Nanobody mutants against the phosphocarrier protein HPr

The target is the phosphocarrier protein HPr from Verrucomicrobiota: MSENSQSENNSGFNSFTLEVSNKMGVHARPAAMIVRITSRYDGEIWVTKEDERINAKSIMGIMMLAAAKGTQLKFETKCQHHEEFQSEMTELFTSKFQDE

Starting nanobody, numbered sequentially along the chain: QVQLVESGGGLVQAGGSLRLSCAASGRDFRIYIAGWFRQAPGKEREFVAVVFVKDGITDYAHSVKGRFTISRDNAKNTVYLQMNSLKPEDTAVYYCAVLVRYRGRPPAEYWGQGTQVTVSS

Structure prediction before any mutation:
Amino acid sequence: MSENSQSENNSGFNSFTLEVSNKMGVHARPAAMIVRITSRYDGEIWVTKEDERINAKSIMGIMMLAAAKGTQLKFETKCQHHEEFQSEMTELFTSKFQDE
Amino acid sequence: QVQLVESGGGLVQAGGSLRLSCAASGRDFRIYIAGWFRQAPGKEREFVAVVFVKDGITDYAHSVKGRFTISRDNAKNTVYLQMNSLKPEDTAVYYCAVLVRYRGRPPAEYWGQGTQVTVSS
């Protein structure tokens, strides 16, 4: 229930961090699954690996991060329904990118 | 700043082949990733193939593996998609996309306008 690292700052962004847990990391298929979710929300969504911050709606940007298993990805959202977005992304990551 | 010009689409019978080309033009850019996507009528745009320029690693959608080959010509900033053993299910508008970096700027994603591929049975 309280296992996420959600926070909100003065800019109106909500943030949370998820760990890449699938063996192959965030390659083309996981990147597409991420964008399928991010593209359904009308606001800004950013994802950061270490110091590289990119538009989470950009499939090519996500692939550039080349996030391997164990990588921490910080999402920053400024959109309506940000709690639903966080829930969907959390489920995607914990399911190891919809391996079901 | 970067413009993508696609070519090679058209009408072909099932079992046939087509080669798509995507020429990138502009000033002072480097392509980091190039890829092909497609969208059939009434369907979402889907990933087809990608190549990572630095190490030449490629990846493909399961539905096209073994039939499609992505390649590029570094000297010409051109990306190709060789499509063999085409099926009616491959009918779609095919889009070229690239991720580029300009010196001193964050990466930027560019898309072509698409080229129609129609595979008749």

All structures and changes in binding described here are computed predictions, and none has been measured.

1. The E109V mutant scores far below the starting nanobody, which remains the parent. In CDR3, Glu109 hydrogen-bonds to the target's Ser58 and the backbone of Met60, and packs against both. Valine's side chain cannot make these bonds, and the mutant has no reliable docked structure, suggesting that this polar contact anchors the binder.

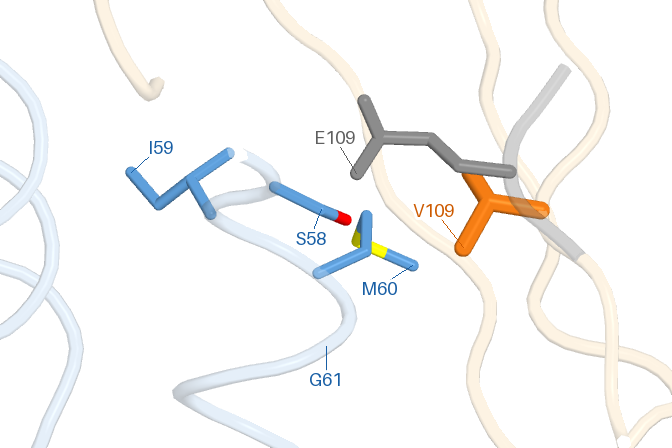
E109V near the target's Ser58, Ile59, Met60 and Gly61, with the old side chain gray, the new one orange and target residues blue. In every panel, a dashed line is a polar contact in that particular model; a bond that most other predictions lack is treated as absent in the text.

2. Y32I with F52Y scores above the parent and replaces it. Binder position 32, in CDR1, only grazes the target's Met64 before and after. In CDR2, Tyr52 keeps phenylalanine's packing against the target's Met63 and adds a hydrogen bond to its backbone. The new hydroxyl is a plausible source of the gain, though neither swap is tested alone.

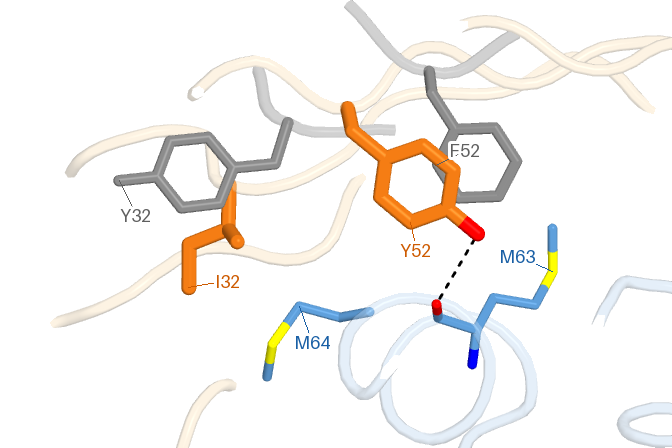
F52Y and Y32I with the target's Met63 and Met64.

3. I33A with L99V scores far below the parent. Ile33 in CDR1 packs against the target's Met60 and Met63, whereas alanine only brushes Met60. Leu99 in CDR3 covers Met60, Gly61 and Met64, whereas valine reaches just Met60. Shortening both side chains probably leaves this hydrophobic, helical patch poorly covered.

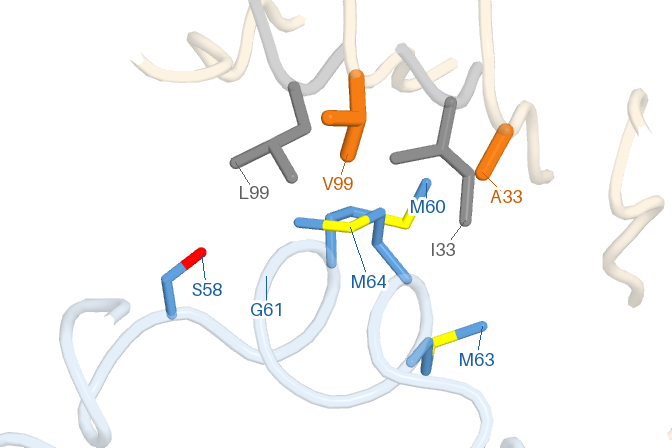
L99V and I33A with the target's Met60, Gly61, Met63 and Met64.

4. The mutant carrying I33V and Y52I scores about level with the parent and is not kept. Val33 still packs on the target's Met60 and exchanges Met63 for Met64. The binder's Ile52 loses tyrosine's hydrogen bond and packing, making only faint contact with Met63, Met64 and Ala66. A smaller branched side chain seems tolerable at 33, and the tyrosine's bond appears dispensable in this combination.

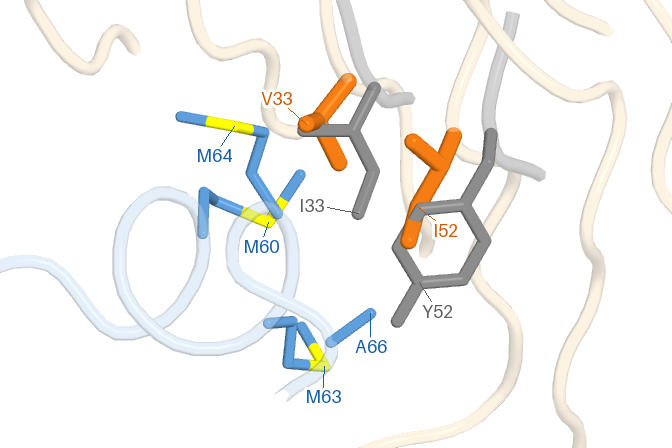
I33V and Y52I with the target's Met60, Met63, Met64 and Ala66.

5. Combining I33Y and R101P gives a mutant that scores far below the parent. In the parent, Ile33 fits against the target's methionines, and Arg101 in CDR3 forms a salt bridge with Glu52 on a target strand. The mutant cannot be placed with confidence. Tyrosine may be too bulky, and proline both removes the charge and restricts the loop, so either swap could be responsible.

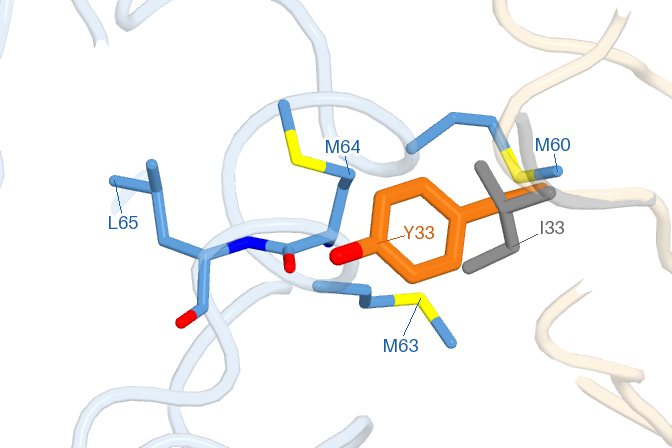
I33Y near the target's Met60, Met63, Met64 and Leu65, with the mutant laid onto the parent's pose.

6. R101A with P106D also scores far below the parent. Alanine cannot keep the salt bridge to the target's Glu52, while aspartate replaces a CDR3 proline that lightly touches the target's Arg53. No dependable complex emerges. The missing bridge is a likely contributor, although removing the proline may also loosen the loop.

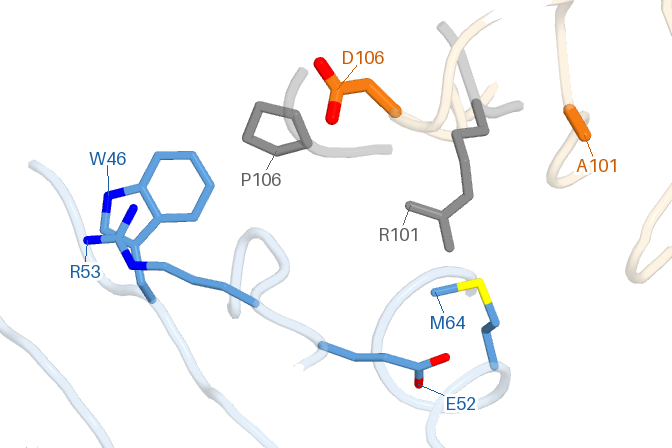
R101A and P106D with the target's Trp46, Glu52, Arg53 and Met64.

7. The single swap G35M scores far below the parent. Gly35 in CDR1 hardly touches the target's Met60, and methionine here packs on both Met60 and Met63. However, the binder's Glu109 loses its hydrogen bond to the Met60 backbone. The added bulk may push the target out of its seat, costing more than the new packing returns.

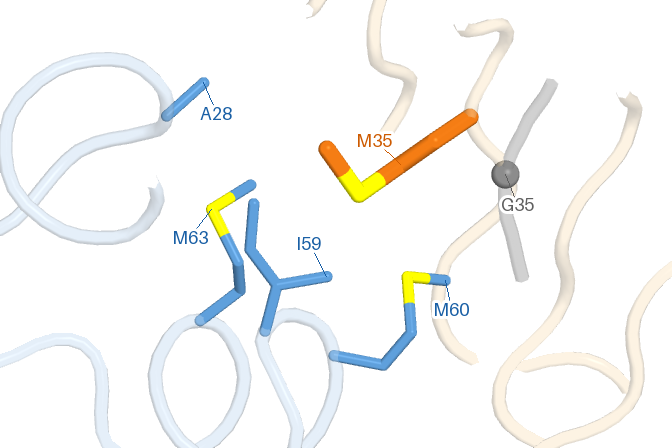
G35M with the target's Ala28, Ile59, Met60 and Met63.

8. With V98A and E109L, the mutant scores far below the parent. Val98 in CDR3 only skims the target's Met60, but Glu109 in this parent hydrogen-bonds to Ser58 and the backbones of Ile59 and Met60. The mutant's position on the target is uncertain. As with valine earlier, a hydrophobic side chain at 109 cannot supply those bonds, which could explain the drop, though V98A may contribute.

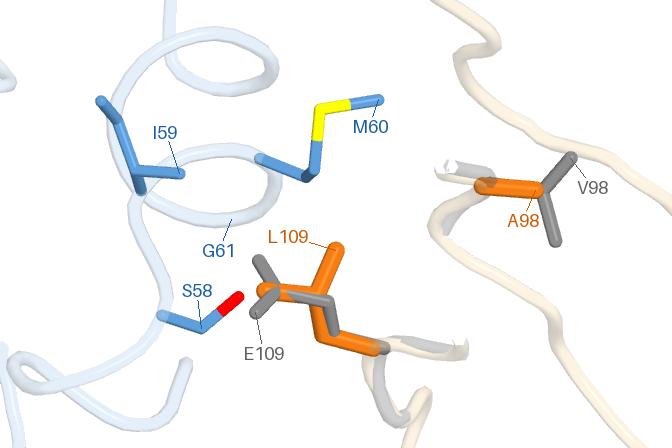
E109L and V98A near the target's Ser58, Ile59, Met60 and Gly61, with the mutant laid onto the parent's pose.

9. D59V with P107R scores far below the parent. The binder's Asp59, in CDR2, lies in light contact with the target's His27 and Ala28, and Pro107 in CDR3 packs against the target's Ile54. No trustworthy arrangement is found for the mutant. A long, charged arginine may suit that nonpolar contact poorly or reshape the loop, but its effect cannot be separated from the loss of aspartate.

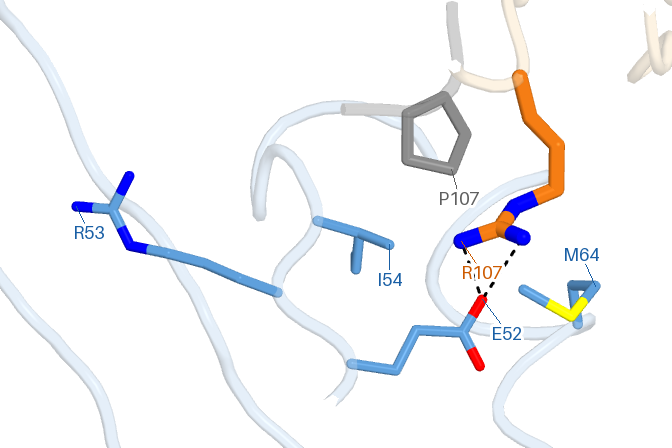
P107R with the target's Glu52, Arg53, Ile54 and Met64.

10. R103P scores above the parent and is carried forward alongside Y32I and F52Y. Neither arginine nor proline at this CDR3 position makes lasting contact with the target, so contacts do not explain the gain. Proline might stiffen the loop in a shape that suits the interface.

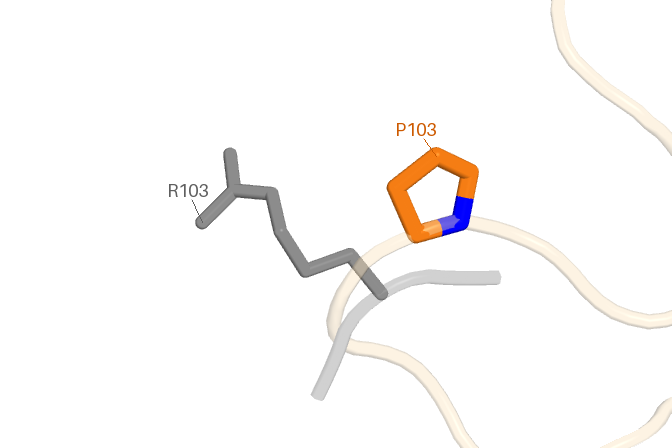
R103P, with no target residue close enough to be drawn.

11. The A97K and R101F mutant scores far below the new parent. Ala97 in CDR3 packs on the target's Met60, but the mutant docks differently. Lys97 forms a salt bridge with the target's Glu52, packs on Met64 and hydrogen-bonds to its backbone, while sitting close to the like charge of Lys49. Phe101 loses arginine's bridge and finds no steady partner. The new contacts belong to a different arrangement and apparently do not make up for the original one.

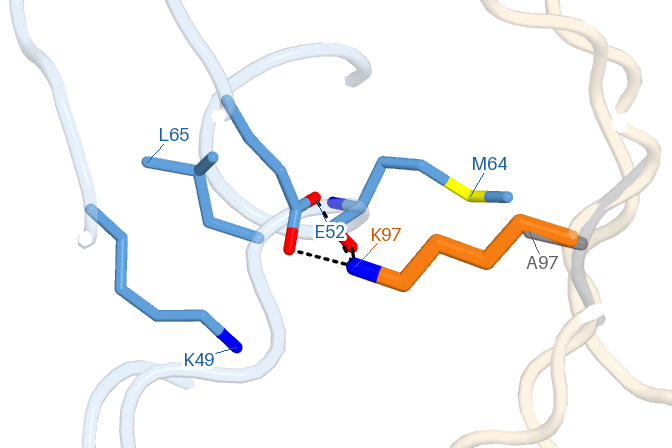
A97K near the target's Lys49, Glu52, Met64 and Leu65, with the parent laid onto the mutant's pose.

12. L99F with R101E scores far below the parent. Phe99 covers the target's Met60, Gly61 and Met64 just as leucine does. Glu101 reverses the charge that paired with the target's Glu52 and makes no persistent contact. The lost bridge is the more evident explanation, though a cost from the larger ring is possible.

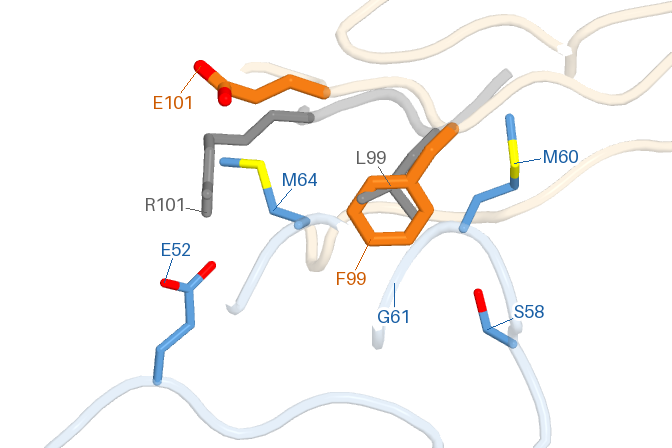
L99F and R101E with the target's Glu52, Met60, Gly61 and Met64.

13. Pairing A34P with R101N yields a mutant that scores far below the parent. Binder position 34, in CDR1, has only marginal contact with the target's Met60 either way. Asn101 is short and neutral, and the bridge to Glu52 disappears. Polarity alone seems insufficient at 101, although proline could also disturb the backbone at 34.

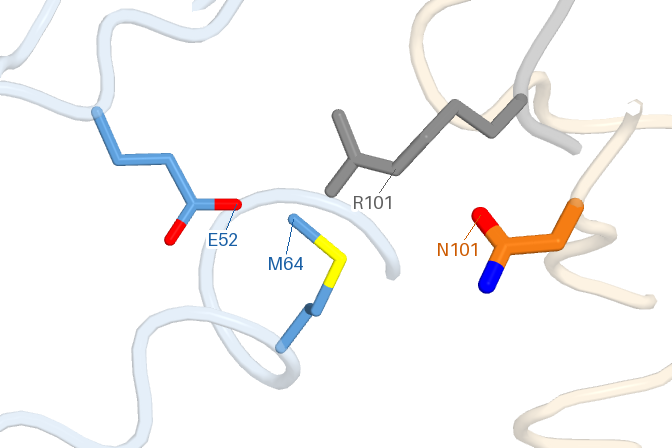
R101N with the target's Glu52 and Met64.

14. R101K on its own scores below the parent. Lysine keeps the positive charge but holds no steady contact with the target's Glu52. This mutant isolates position 101 and suggests that arginine's longer reach and its forked guanidinium group, which can donate several hydrogen bonds, matter as well as charge.

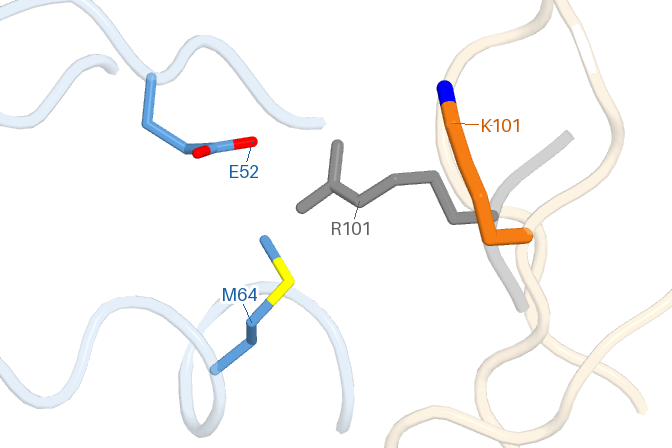
R101K with the target's Glu52 and Met64.

15. Y52R with L99V scores about the same as the parent, which stays in place. Binder residue 52 shifts its packing from the target's Met63 to Ala66, and Val99 keeps Met60 and Met64 but loses Gly61. Elsewhere, the binder's Phe47 gains packing on Met63, and its Asp59 hydrogen-bonds to His27 and the Ala28 backbone. In exchange, the binder's Glu44 loses a salt bridge to Arg36, and Glu109 loses its packing on Ser58 and its bond to the Ile59 backbone. These changes may roughly cancel. Valine's tolerance here hints that I33A mattered in the third mutant, though the backgrounds differ.

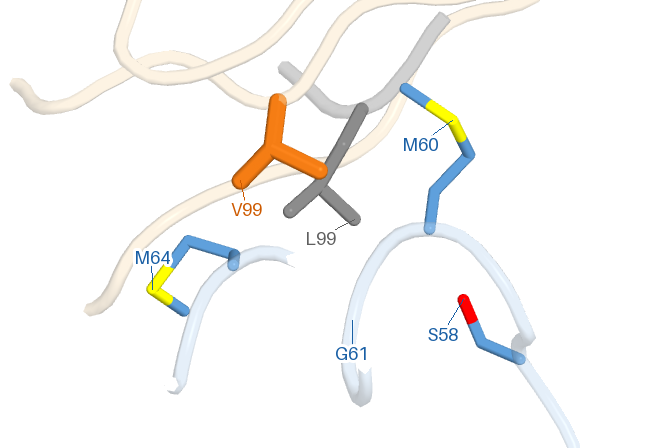
L99V with the target's Ser58, Met60, Gly61 and Met64.

16. Y52K with I57K scores above the parent, and both CDR2 swaps are kept. Lys52 gives up tyrosine's packing on the target's Met63 and only brushes Met64 and Ala66, while binder position 57 has no steady contact before or after. Elsewhere, the binder's Phe47 now packs on Met63 and its Pro106 on Trp46. The gain may come from this resettling of the interface, and cannot be assigned to either lysine alone.

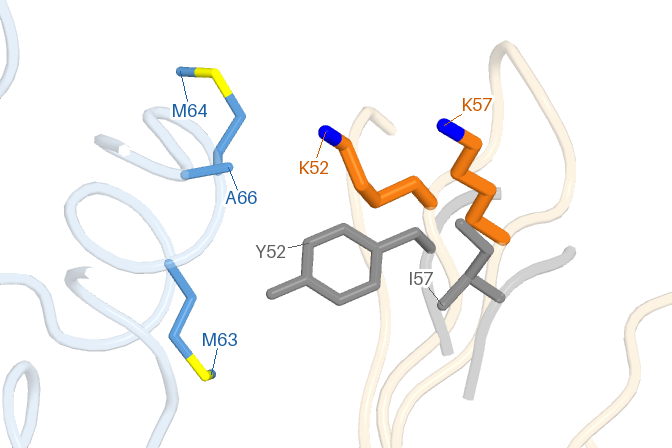
Y52K and I57K with the target's Met63, Met64 and Ala66.

This last mutant is the best design overall. It carries Y32I, F52K, I57K and R103P relative to the starting nanobody, scores far above it, and has a confidently predicted interface.

Final sequence: QVQLVESGGGLVQAGGSLRLSCAASGRDFRIIIAGWFRQAPGKEREFVAVVKVKDGKTDYAHSVKGRFTISRDNAKNTVYLQMNSLKPEDTAVYYCAVLVRYPGRPPAEYWGQGTQVTVSS

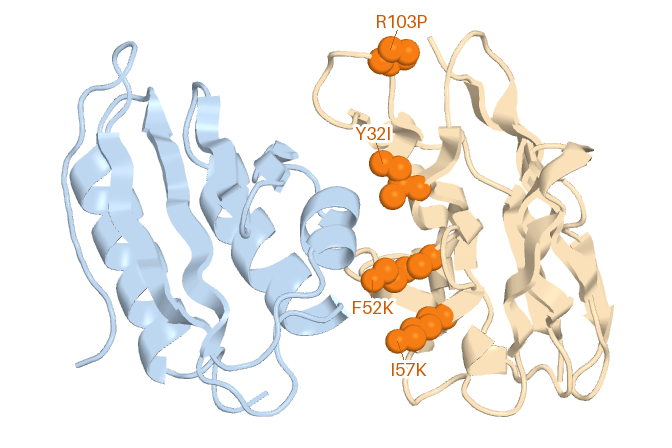
The whole final complex, with the target pale blue, the binder pale orange and side chains that differ from the start as orange spheres.

The predictions favor a binder that covers the target's helical patch of Ile59, Met60, Met63 and Met64 with well-fitted hydrophobic side chains. Ile33, Ala97 and Leu99 do this together with the framework's Phe37, Phe47 and Trp111, while Pro106 and Pro107 extend the packing to the target's Trp46 and Ile54. Valine is tolerated at 33 or 99 in certain combinations.

Around that patch, the predictions favor glutamate at 109 to hydrogen-bond with the target's Ser58 and the neighboring backbone, and arginine at 101 to pair with the target's Glu52. The framework's Glu44 adds a salt bridge to Arg36, although one mutant holds level without it. Binder position 52 accepts varied side chains, and the retained swaps all lie at sites with little or no target contact in the final model. The changes to avoid are hydrophobic residues at 109, replacing Arg101 even with lysine, adding methionine's bulk at Gly35, and shrinking Ile33 and Leu99 together.